Designing an antibody Fv against a MaoC-like protein

The target is a MaoC-like domain-containing protein from Pseudomonadota: MTQPPLEVGKTYLTPGRTVGESDITLFAGLVGDFTPVHMDAEYCSRTSFGSRIAHGPLTMSTAIGLFTHVGVLGERVVALLNLNWDFSAPVRIGDTIRAEVTIEALRPTSKGGRHVCTLLFRVLNQTGAEIQRGTMKVLLQGL

The starting Fv has a heavy (HC) and a light (LC) chain, each numbered sequentially (residues without a chain label are the target's): VH: QVQLQQSGAELVKPGASVKLSCKASGYDYTNGRINWVRQRPEQGLEWIGWISTNSGWIQYNEKFKGKATLTTDTSSSTAYMQLSRLTSEDSAVYFCARNEFFEGDVYWGQGTLVTVSA VL: DIVMTQSPATLSVTPGDRVSLSCRASQSIYESVHWYQQKSHESPRLLIKYANQLASGIPSRFSGSGSGSDFTLSINSVEPEDVGVYYCQNIAYEPYTFGAGTKLELK

Here is the predicted structure of the unmutated complex.
């Protein structure tokens, strides 16, 4: 399968995805994180958030997943090497998130045919607020 | 209480550099970004850039690239801005401001006056 | 860069007046606008975050409204202590530009 060439500096826009109550419940069950700020609406009504908020890792993973729909990396992906991430705003049930993803660097490894790709994510909600900013380093093959 | 204490006024000659400091207290220093803002006499506010004290990332207003350099020292909870190759147009009050993660409040330092004079 | 246009440049008021200050962005920034007050010889103070949310410790006479490209700061009963310059700031896209400000003064 032929993939388009990777261009350092190019920014891709992902589709949006609305975060539902079921997403939070399923993620909590999957990973075992039942912290009250995610699960207990009565507790949250007494906090500054006012309502339940999504797990940071759930919405980070959602943004990464949305990027796969753009079709840039595909079968080139060998392994995830690093995530470095700022979580700067809550995501509530009903919020829609999307990502702006930039290829920040593409560097060959000492083994031929592989590269380390650094991707910068800027994750936005429906109001234009930046909810996350992070870098993802992936090991690629077949460039 | 969140406090940002900025360094004292600077009087410098054209062509010089100056390094301004912004010492934070009253919160987890890694929670948020430190922004820098310029206010020239009788003029409004200009955003210079920010540094994330959590991730170490830096963003500059393109207008200030090459003029301003942002750094941070987590061990002393202090953010710095170096201004290079100063001219009279750089005479201004320079503010630091902390943008809090999640709650989104913004807290300002008292400002540092920089005067560039021959 | 997003240009933030504030009007009027100066607004002269009597205590007790209801006032509205306008801020227009050169493109849609959704609700990503902060409003600040700067009194003479002081640092700016955050009044409104994200177009319509009252910041911590700010009196309820202040409110914000708008979305997209047109935003309004309202003071429902001006007090003498409200004299100062009011700025809006784009926080949607870097650079996070400010408007030129509206000076609020007493008659």
């Amino acid at each position: 399968m032929t993939q388009p060439p990777l261009e350092v500096g190019k920014t891709y826009l992902t589709p949006g995805r609305t975060v539902g109550e079921s997403d939070i419940t399923l993620f909590a069950g999957l990973v075992g994180d039942f912290t009250p700020v995610h699960m207990d609406a009565e507790y949250c009504s007494r906090t500054s958030f006012g309502s339940r908020i999504a797990h940071g890792p759930l919405t980070m993973s959602t943004a990464i997943g949305l990027f796969t729909h753009v079709g840039v990396l595909g079968e080139r992906v060998v392994a995830l090497l690093n995530l470095n991430w700022d979580f700067s705003a809550p995501v509530r049930i009903g919020d829609t998130i999307r990502a702006e993803v930039t290829i920040e660097a593409l560097r060959p490894t000492s083994k031929g045919g592989r590269h380390v790709c650094t991707l910068l994510f800027r994750v936005l909600n429906q109001t234009g607020a930046e909810i996350q900013r992070g870098t993802m380093k992936v090991l690629l093959q077949g460039l | 209480q969140v406090q940002l204490q900025q360094s004292g006024a600077e009087l410098v000659k054209p062509g010089a550099s100056v390094k301004l400091s912004c010492k934070a207290s009253g919160y987890d220093y890694t929670n948020g970004r430190i922004n820098w803002v310029r206010q020239r006499p009788e003029q409004g506010l200009e955003w210079i850039g920010w540094i994330s004290t959590n991730s170490g990332w830096i963003q500059y207003n393109e207008k200030f690239k090459g003029k301003a350099t942002l750094t941070t020292d987590t061990s002393s909870s202090t953010a710095y801005m170096q201004l290079s190759r100063l001219t009279s147009e750089d005479s201004a009050v320079y503010f630091c401001a902390r943008n809090e993660f999640f709650e989104g409040d913004v807290y300002w330092g008292q400002g540092t006056l920089v005067t560039v004079s021959a | 860069d997003i240009v933030m246009t504030q009007s009027p440049a100066t607004l002269s008021v009597t205590p007790g007046d209801r006032v509205s200050l306008s801020c227009r962005a050169s493109q849609s920034i959704y609700e990503s606008v902060h409003w600040y007050q700067q009194k003479s010889h002081e640092s700016p103070r955050l009044l409104i975050k994200y177009a319509n949310q009252l910041a911590s410790g700010i009196p309820s006479r202040f409110s914000g409204s708008g979305s997209g490209s047109d935003f309004t700061l309202s003071i429902n009963s001006v007090e003498p202590e409200d004299v100062g310059v009011y700025y809006c700031q784009n926080i949607a896209y870097e650079p996070y530009t400010f408007g030129a400000g509206t000076k609020l003064e007493l008659k």

All structures and effects on binding described here are computed, not measured.

The first mutant combines HC W57Y+E103Y with LC Y30Q. In the starting design, HC Trp57 lies across the target strand segments Asn84 to Asp86 and Arg133 to Thr135, HC Glu103 hydrogen-bonds to Ser48, and LC Tyr30 rests on Thr127 and Gly128. The mutant is a far poorer predicted binder and is discarded. It cannot be placed reliably on the target, so no contact explains the loss.

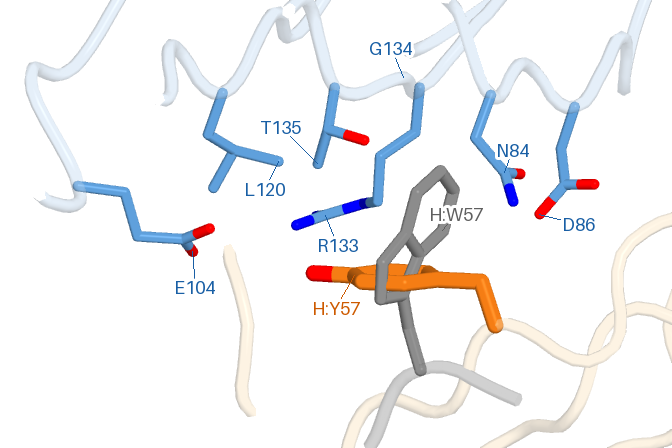
HC W57Y near Asn84, Asp86 and Arg133, with the old side chain in gray, the new in orange and target residues in blue. In every panel, a dashed line is a polar contact in that particular model; a bond that most other predictions lack is treated as absent in the text.

LC E31V+Y93K replaces LC Glu31, which lies against Thr127 and shares a backbone hydrogen bond with it, and LC Tyr93, which grazes Glu100 and Arg122. This pair underperforms badly in silico, and the starting design remains the parent sequence. With no dependable model of the complex, the cause is unclear.

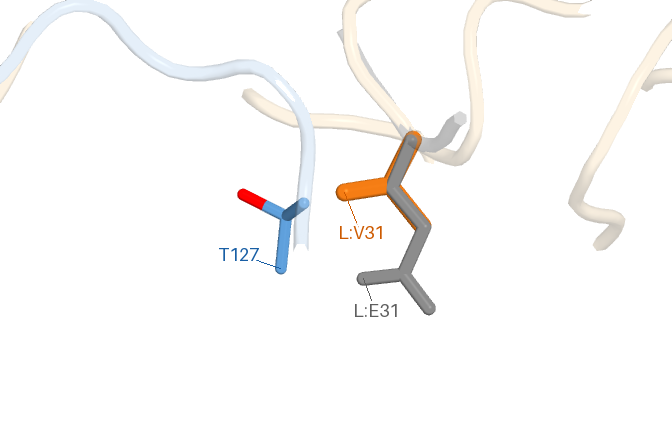
LC E31V beside target Thr127.

HC W57M+E103D alters the tryptophan covering the target strands and the glutamate bonded to Ser48. The result is a better predicted binder and becomes the parent sequence. HC Met57 covers a smaller patch, comprising Asp86, Arg133 and Gly134, while HC Asp103 has no lasting contact. New hydrogen bonds join the HC Ser55 backbone to Asn84 and LC Tyr96 to Arg133. Flexible methionine may let its neighbours settle closer, although the shorter acid could also contribute.

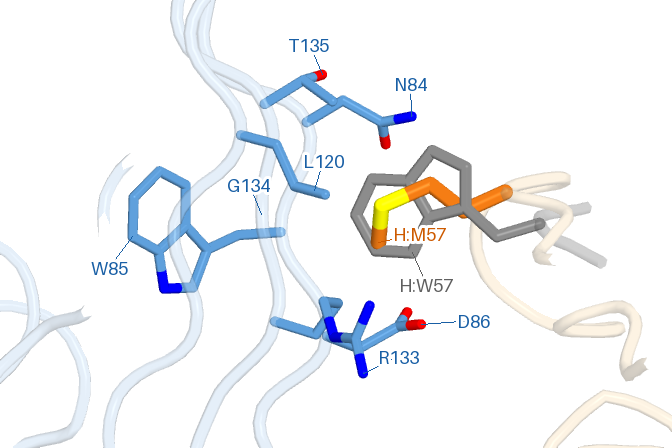
HC W57M against target Asn84 to Asp86 and Arg133 to Thr135.

In HC R33L+F101S, the outgoing arginine forms a salt bridge with Glu130 while sitting near the like-charged Arg133, and the outgoing phenylalanine contacts Asp86 and Ser88. Predicted binding is far poorer than for the parent sequence. No credible pose emerges, but losing a charge pair and an aromatic surface together is plausibly costly.

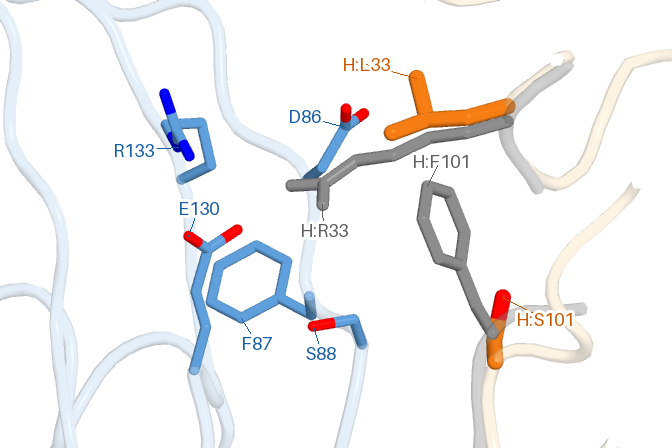
HC R33L+F101S with target Asp86, Ser88, Glu130 and Arg133.

The next mutant joins HC F102L to LC Y30K+S32A. HC Phe102 contacts Phe49 and Phe87 to Pro90, pairing its backbone with that of Ser88. LC Tyr30 rests on Thr127 and Gly128, and LC Ser32 hydrogen-bonds to the Gly128 backbone. The mutant outperforms the parent sequence in silico and replaces it. HC Leu102 sits against Ser48 and Phe49, with its backbone bonded to Arg92. LC Lys30 keeps the tyrosine's contacts despite nearby Arg98, and LC Ala32 touches Gly128 and makes a backbone hydrogen bond with Thr127. Elsewhere, Asp86 gains a salt bridge to HC Arg33 while losing HC Asn54 and HC Phe101 as partners. The benefit may come from this broader rearrangement and cannot be assigned to one change.

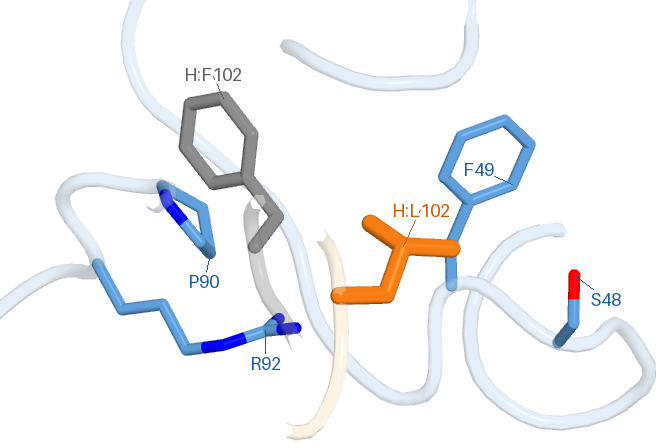
HC F102L among target Ser48, Phe49, Pro90 and Arg92.

LC Y50M+Y96H changes LC Tyr50, which leans on Ala129, and LC Tyr96, now only lightly touching Arg122, Glu130 and Arg133. It is a poorer predicted binder and is set aside. LC Met50 still reaches Ala129, but LC His96 has no stable partner. Asp86 regains its hydrogen bond to HC Asn54 and loses its salt bridge to HC Arg33, possibly an unfavourable exchange.

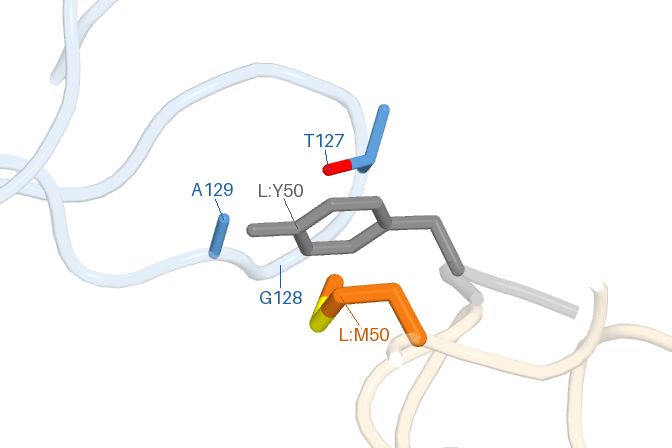
LC Y50M beside target Thr127, Gly128 and Ala129.

HC Q59V+F101Y is tested with LC E94M. HC Gln59 lies against Arg133, HC Phe101 now spans Phe87 to Pro90, and LC Glu94, though close to Glu130, forms a salt bridge with Arg133. In silico, the mutant underperforms the parent sequence. HC Tyr101 keeps the ring's contacts, and both HC Val59 and LC Met94 touch Arg133. Neither can offset its charge, which is a likely reason for the decline.

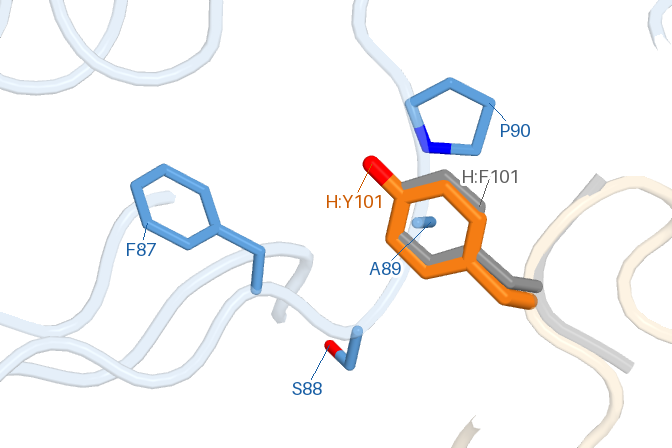
HC F101Y along target Phe87 to Pro90.

HC S52L with LC Y50R replaces a serine hydrogen-bonded to Asp86 and the tyrosine on Ala129. A far poorer predicted binder results, without a trustworthy pose. Leucine would put nonpolar bulk where a small hydroxyl meets a carboxylate, and arginine would bring charge against alanine, so either could be responsible.

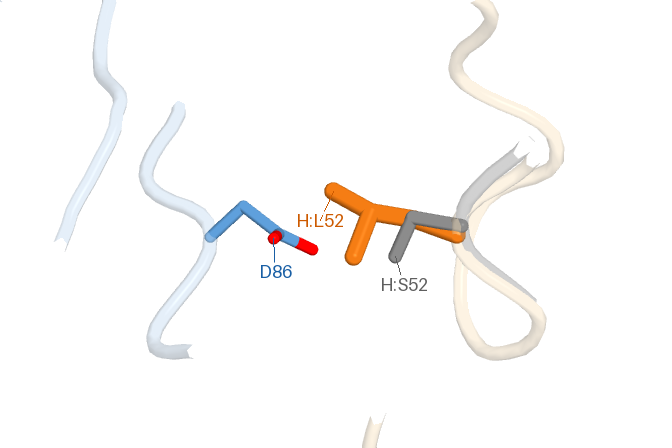
HC S52L next to target Asp86.

Another mutant carries HC L102F+V106I and LC E31Q. HC Leu102 engages Ser48, Phe49 and Arg92, HC Val106 has no persistent contact, and LC Glu31 pairs its backbone with Thr127. It performs about level with the parent sequence in silico and is not kept. HC Phe102 retains Phe49 and the backbone bond to Arg92, HC Ile106 remains unengaged, and LC Gln31 preserves the Thr127 contacts. Backbone bonding may explain the tolerance, and leucine does not appear essential at HC position 102.

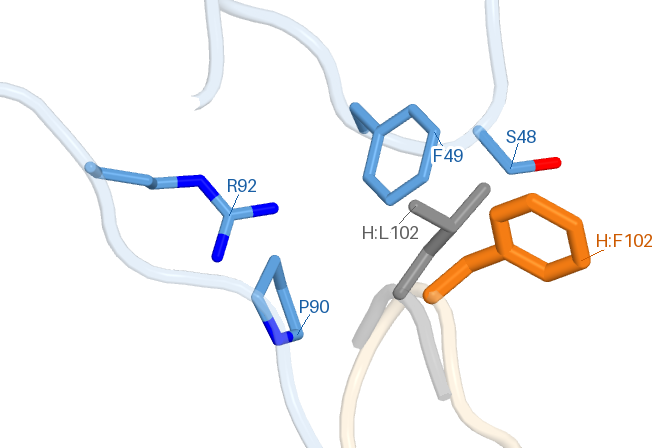
HC L102F with target Ser48, Phe49, Pro90 and Arg92.

LC E31Q+Y93K changes the glutamate on Thr127 together with LC Tyr93, which now contacts Arg122 and hydrogen-bonds to Glu100. This mutant is a better predicted binder and is carried forward as the parent sequence. LC Gln31 holds Thr127 as before and LC Lys93 merely brushes Arg122, while LC Ala32 gains contact with Ala129 and LC Tyr50 with Thr127. A closer fit around that target loop may account for the gain. Each change has appeared in a mutant that did not improve, so context seems to matter.

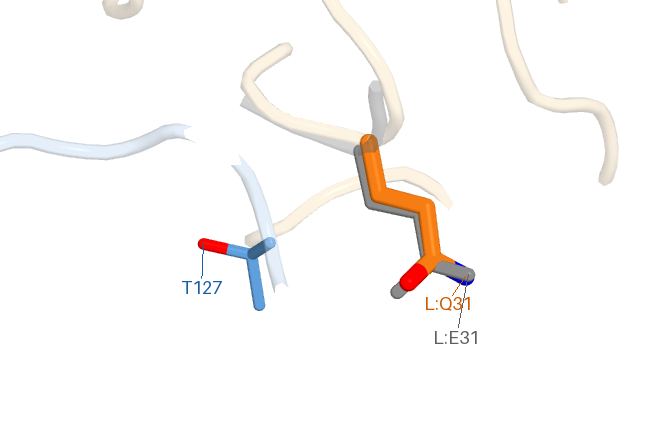
LC E31Q beside target Thr127.

HC W50Y+F101Y exchanges the tryptophan lying against Arg133 and the phenylalanine along Phe87 to Pro90. The pair underperforms in silico. HC Tyr50 hydrogen-bonds to Arg133, but the bond that HC Gln59 makes to that arginine in the parent sequence disappears, and LC Ala32 leaves Ala129. HC Tyr101 keeps the same partners. The broader indole may suit Arg133 better, although a cost from the hydroxyl of HC Tyr101 cannot be excluded.

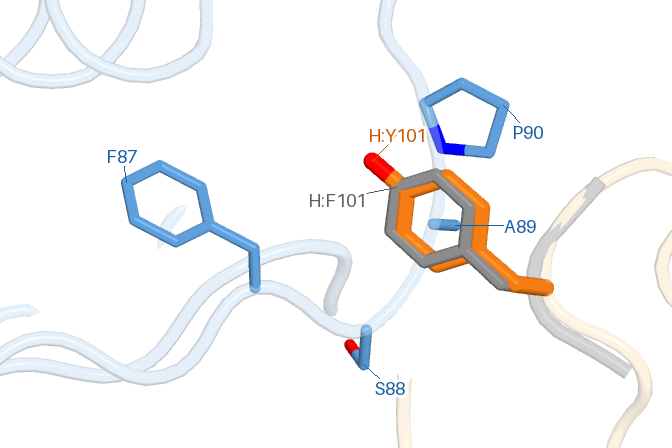
HC F101Y against target Phe87, Ser88, Ala89 and Pro90.

HC R33L is next paired with LC Q31N. HC Arg33 forms salt bridges with Asp86 and Glu130 and touches Ser88, while LC Gln31 holds Thr127. The mutant is a much poorer predicted binder. HC Leu33 hardly reaches Asp86, LC Asn31 only skims Thr127, and HC Ser55, HC Met57 and HC Gln59 also lose contacts. Both mutants lacking HC Arg33 fare badly, suggesting that it anchors the interface, though it is never changed alone.

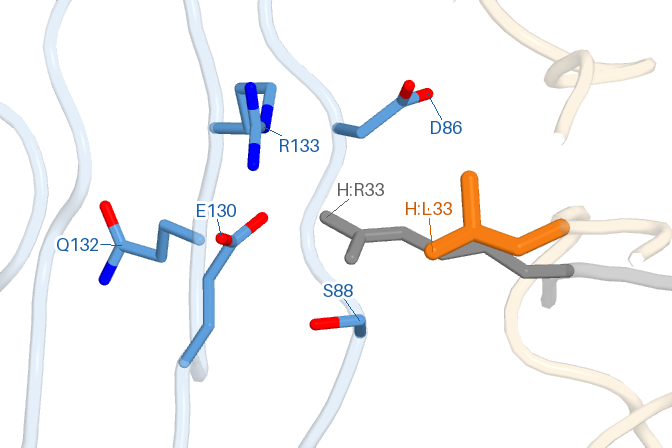
HC R33L among target Asp86, Ser88, Glu130 and Arg133.

HC L102R with LC K93W+E94L alters the leucine on Ser48 and Phe49, the lysine brushing Arg122 and the glutamate paired with Arg133. It underperforms by a wide margin in silico and yields no reliable complex. Removal of the salt bridge, or a new positive charge near Arg92, might be to blame.

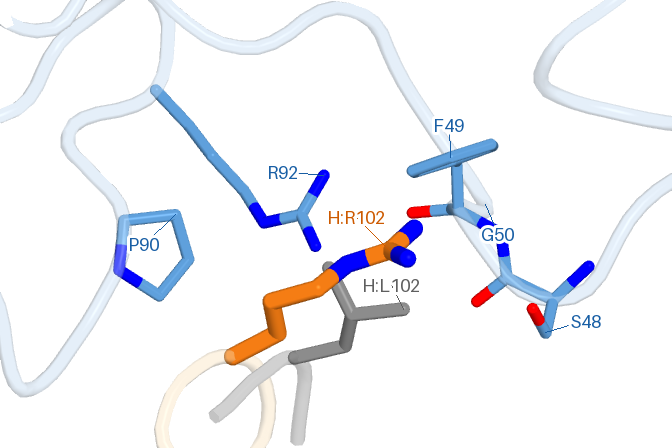
HC L102R near target Ser48, Phe49, Pro90 and Arg92.

HC W50Y+M57K+Q59Y changes residues that all contact Arg133, with HC Gln59 also hydrogen-bonding to it and HC Met57 extending over Asn84 to Asp86 and Gly134. Relative to the parent sequence, this is a far poorer predicted binder. HC Tyr50 bonds to Arg133, but HC Lys57 makes only glancing contact, HC Tyr59 disengages, and HC Arg33 loses its bridge to Asp86. Repulsion between the lysine and Arg133 may compound the loss of methionine's packing.

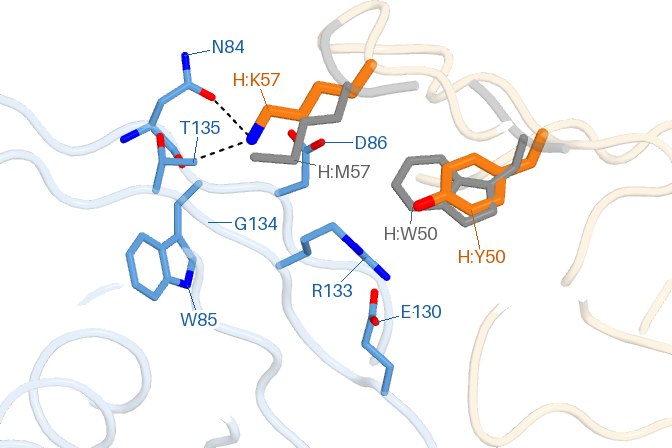
HC W50Y+M57K with target Asn84, Asp86, Glu130 and Arg133.

HC F101R+L102I replaces the ring along Phe87 to Pro90 and the leucine that engages Ser48, Phe49 and Arg92. It underperforms in silico, so the parent sequence stands. HC Arg101 bonds to the Phe87 backbone and touches Ser88 but no longer covers Ala89 or Pro90. HC Ile102 keeps its packing and loses the backbone bond to Arg92. The new polar contact apparently does not repay these losses.

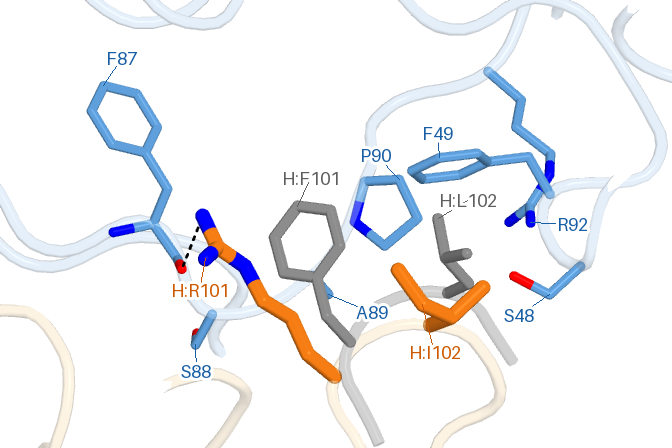
HC F101R+L102I with target Phe49, Phe87 to Pro90 and Arg92.

The best design overall carries HC W57M+F102L+E103D and LC Y30K+E31Q+S32A+Y93K. It is a far better predicted binder than the starting Fv, and its interface is modelled with confidence.

Its sequence is: VH: QVQLQQSGAELVKPGASVKLSCKASGYDYTNGRINWVRQRPEQGLEWIGWISTNSGMIQYNEKFKGKATLTTDTSSSTAYMQLSRLTSEDSAVYFCARNEFLDGDVYWGQGTLVTVSA VL: DIVMTQSPATLSVTPGDRVSLSCRASQSIKQAVHWYQQKSHESPRLLIKYANQLASGIPSRFSGSGSGSDFTLSINSVEPEDVGVYYCQNIAKEPYTFGAGTKLELK

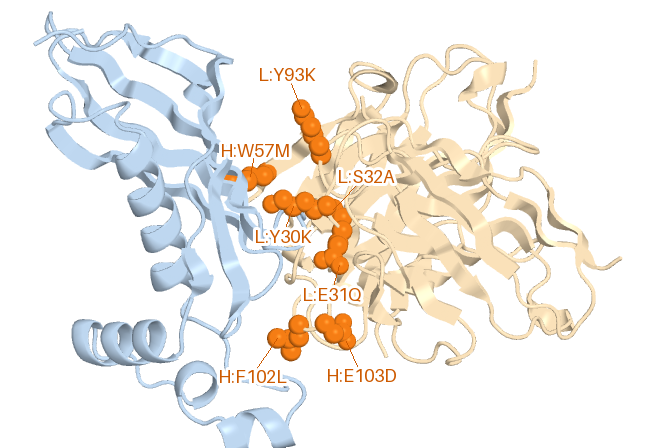
The final complex, with the target in pale blue, the binder in pale orange and side chains that differ from the start as orange spheres.

For this target, the predictions favour a binder that complements the charges of Asp86, Glu130 and Arg133. HC Arg33 pairs with the acids, small hydroxyls at HC Ser52 and HC Ser55 bond to Asp86, and LC Glu94, HC Gln59 and HC Trp50 offer Arg133 an acid, an amide and a broad ring. Around these, they favour flexible methionine at HC position 57, phenylalanine at HC position 101, and leucine or phenylalanine at HC position 102. The Thr127 to Ala129 loop is held by backbone bonds from neutral LC Gln31 and small LC Ala32, with LC Tyr50 alongside. Although every change is judged in combination with others, the predictions argue against nonpolar replacements for HC Arg33, HC Ser52 or LC Glu94, and against positive charge at HC positions 57, 101 and 102.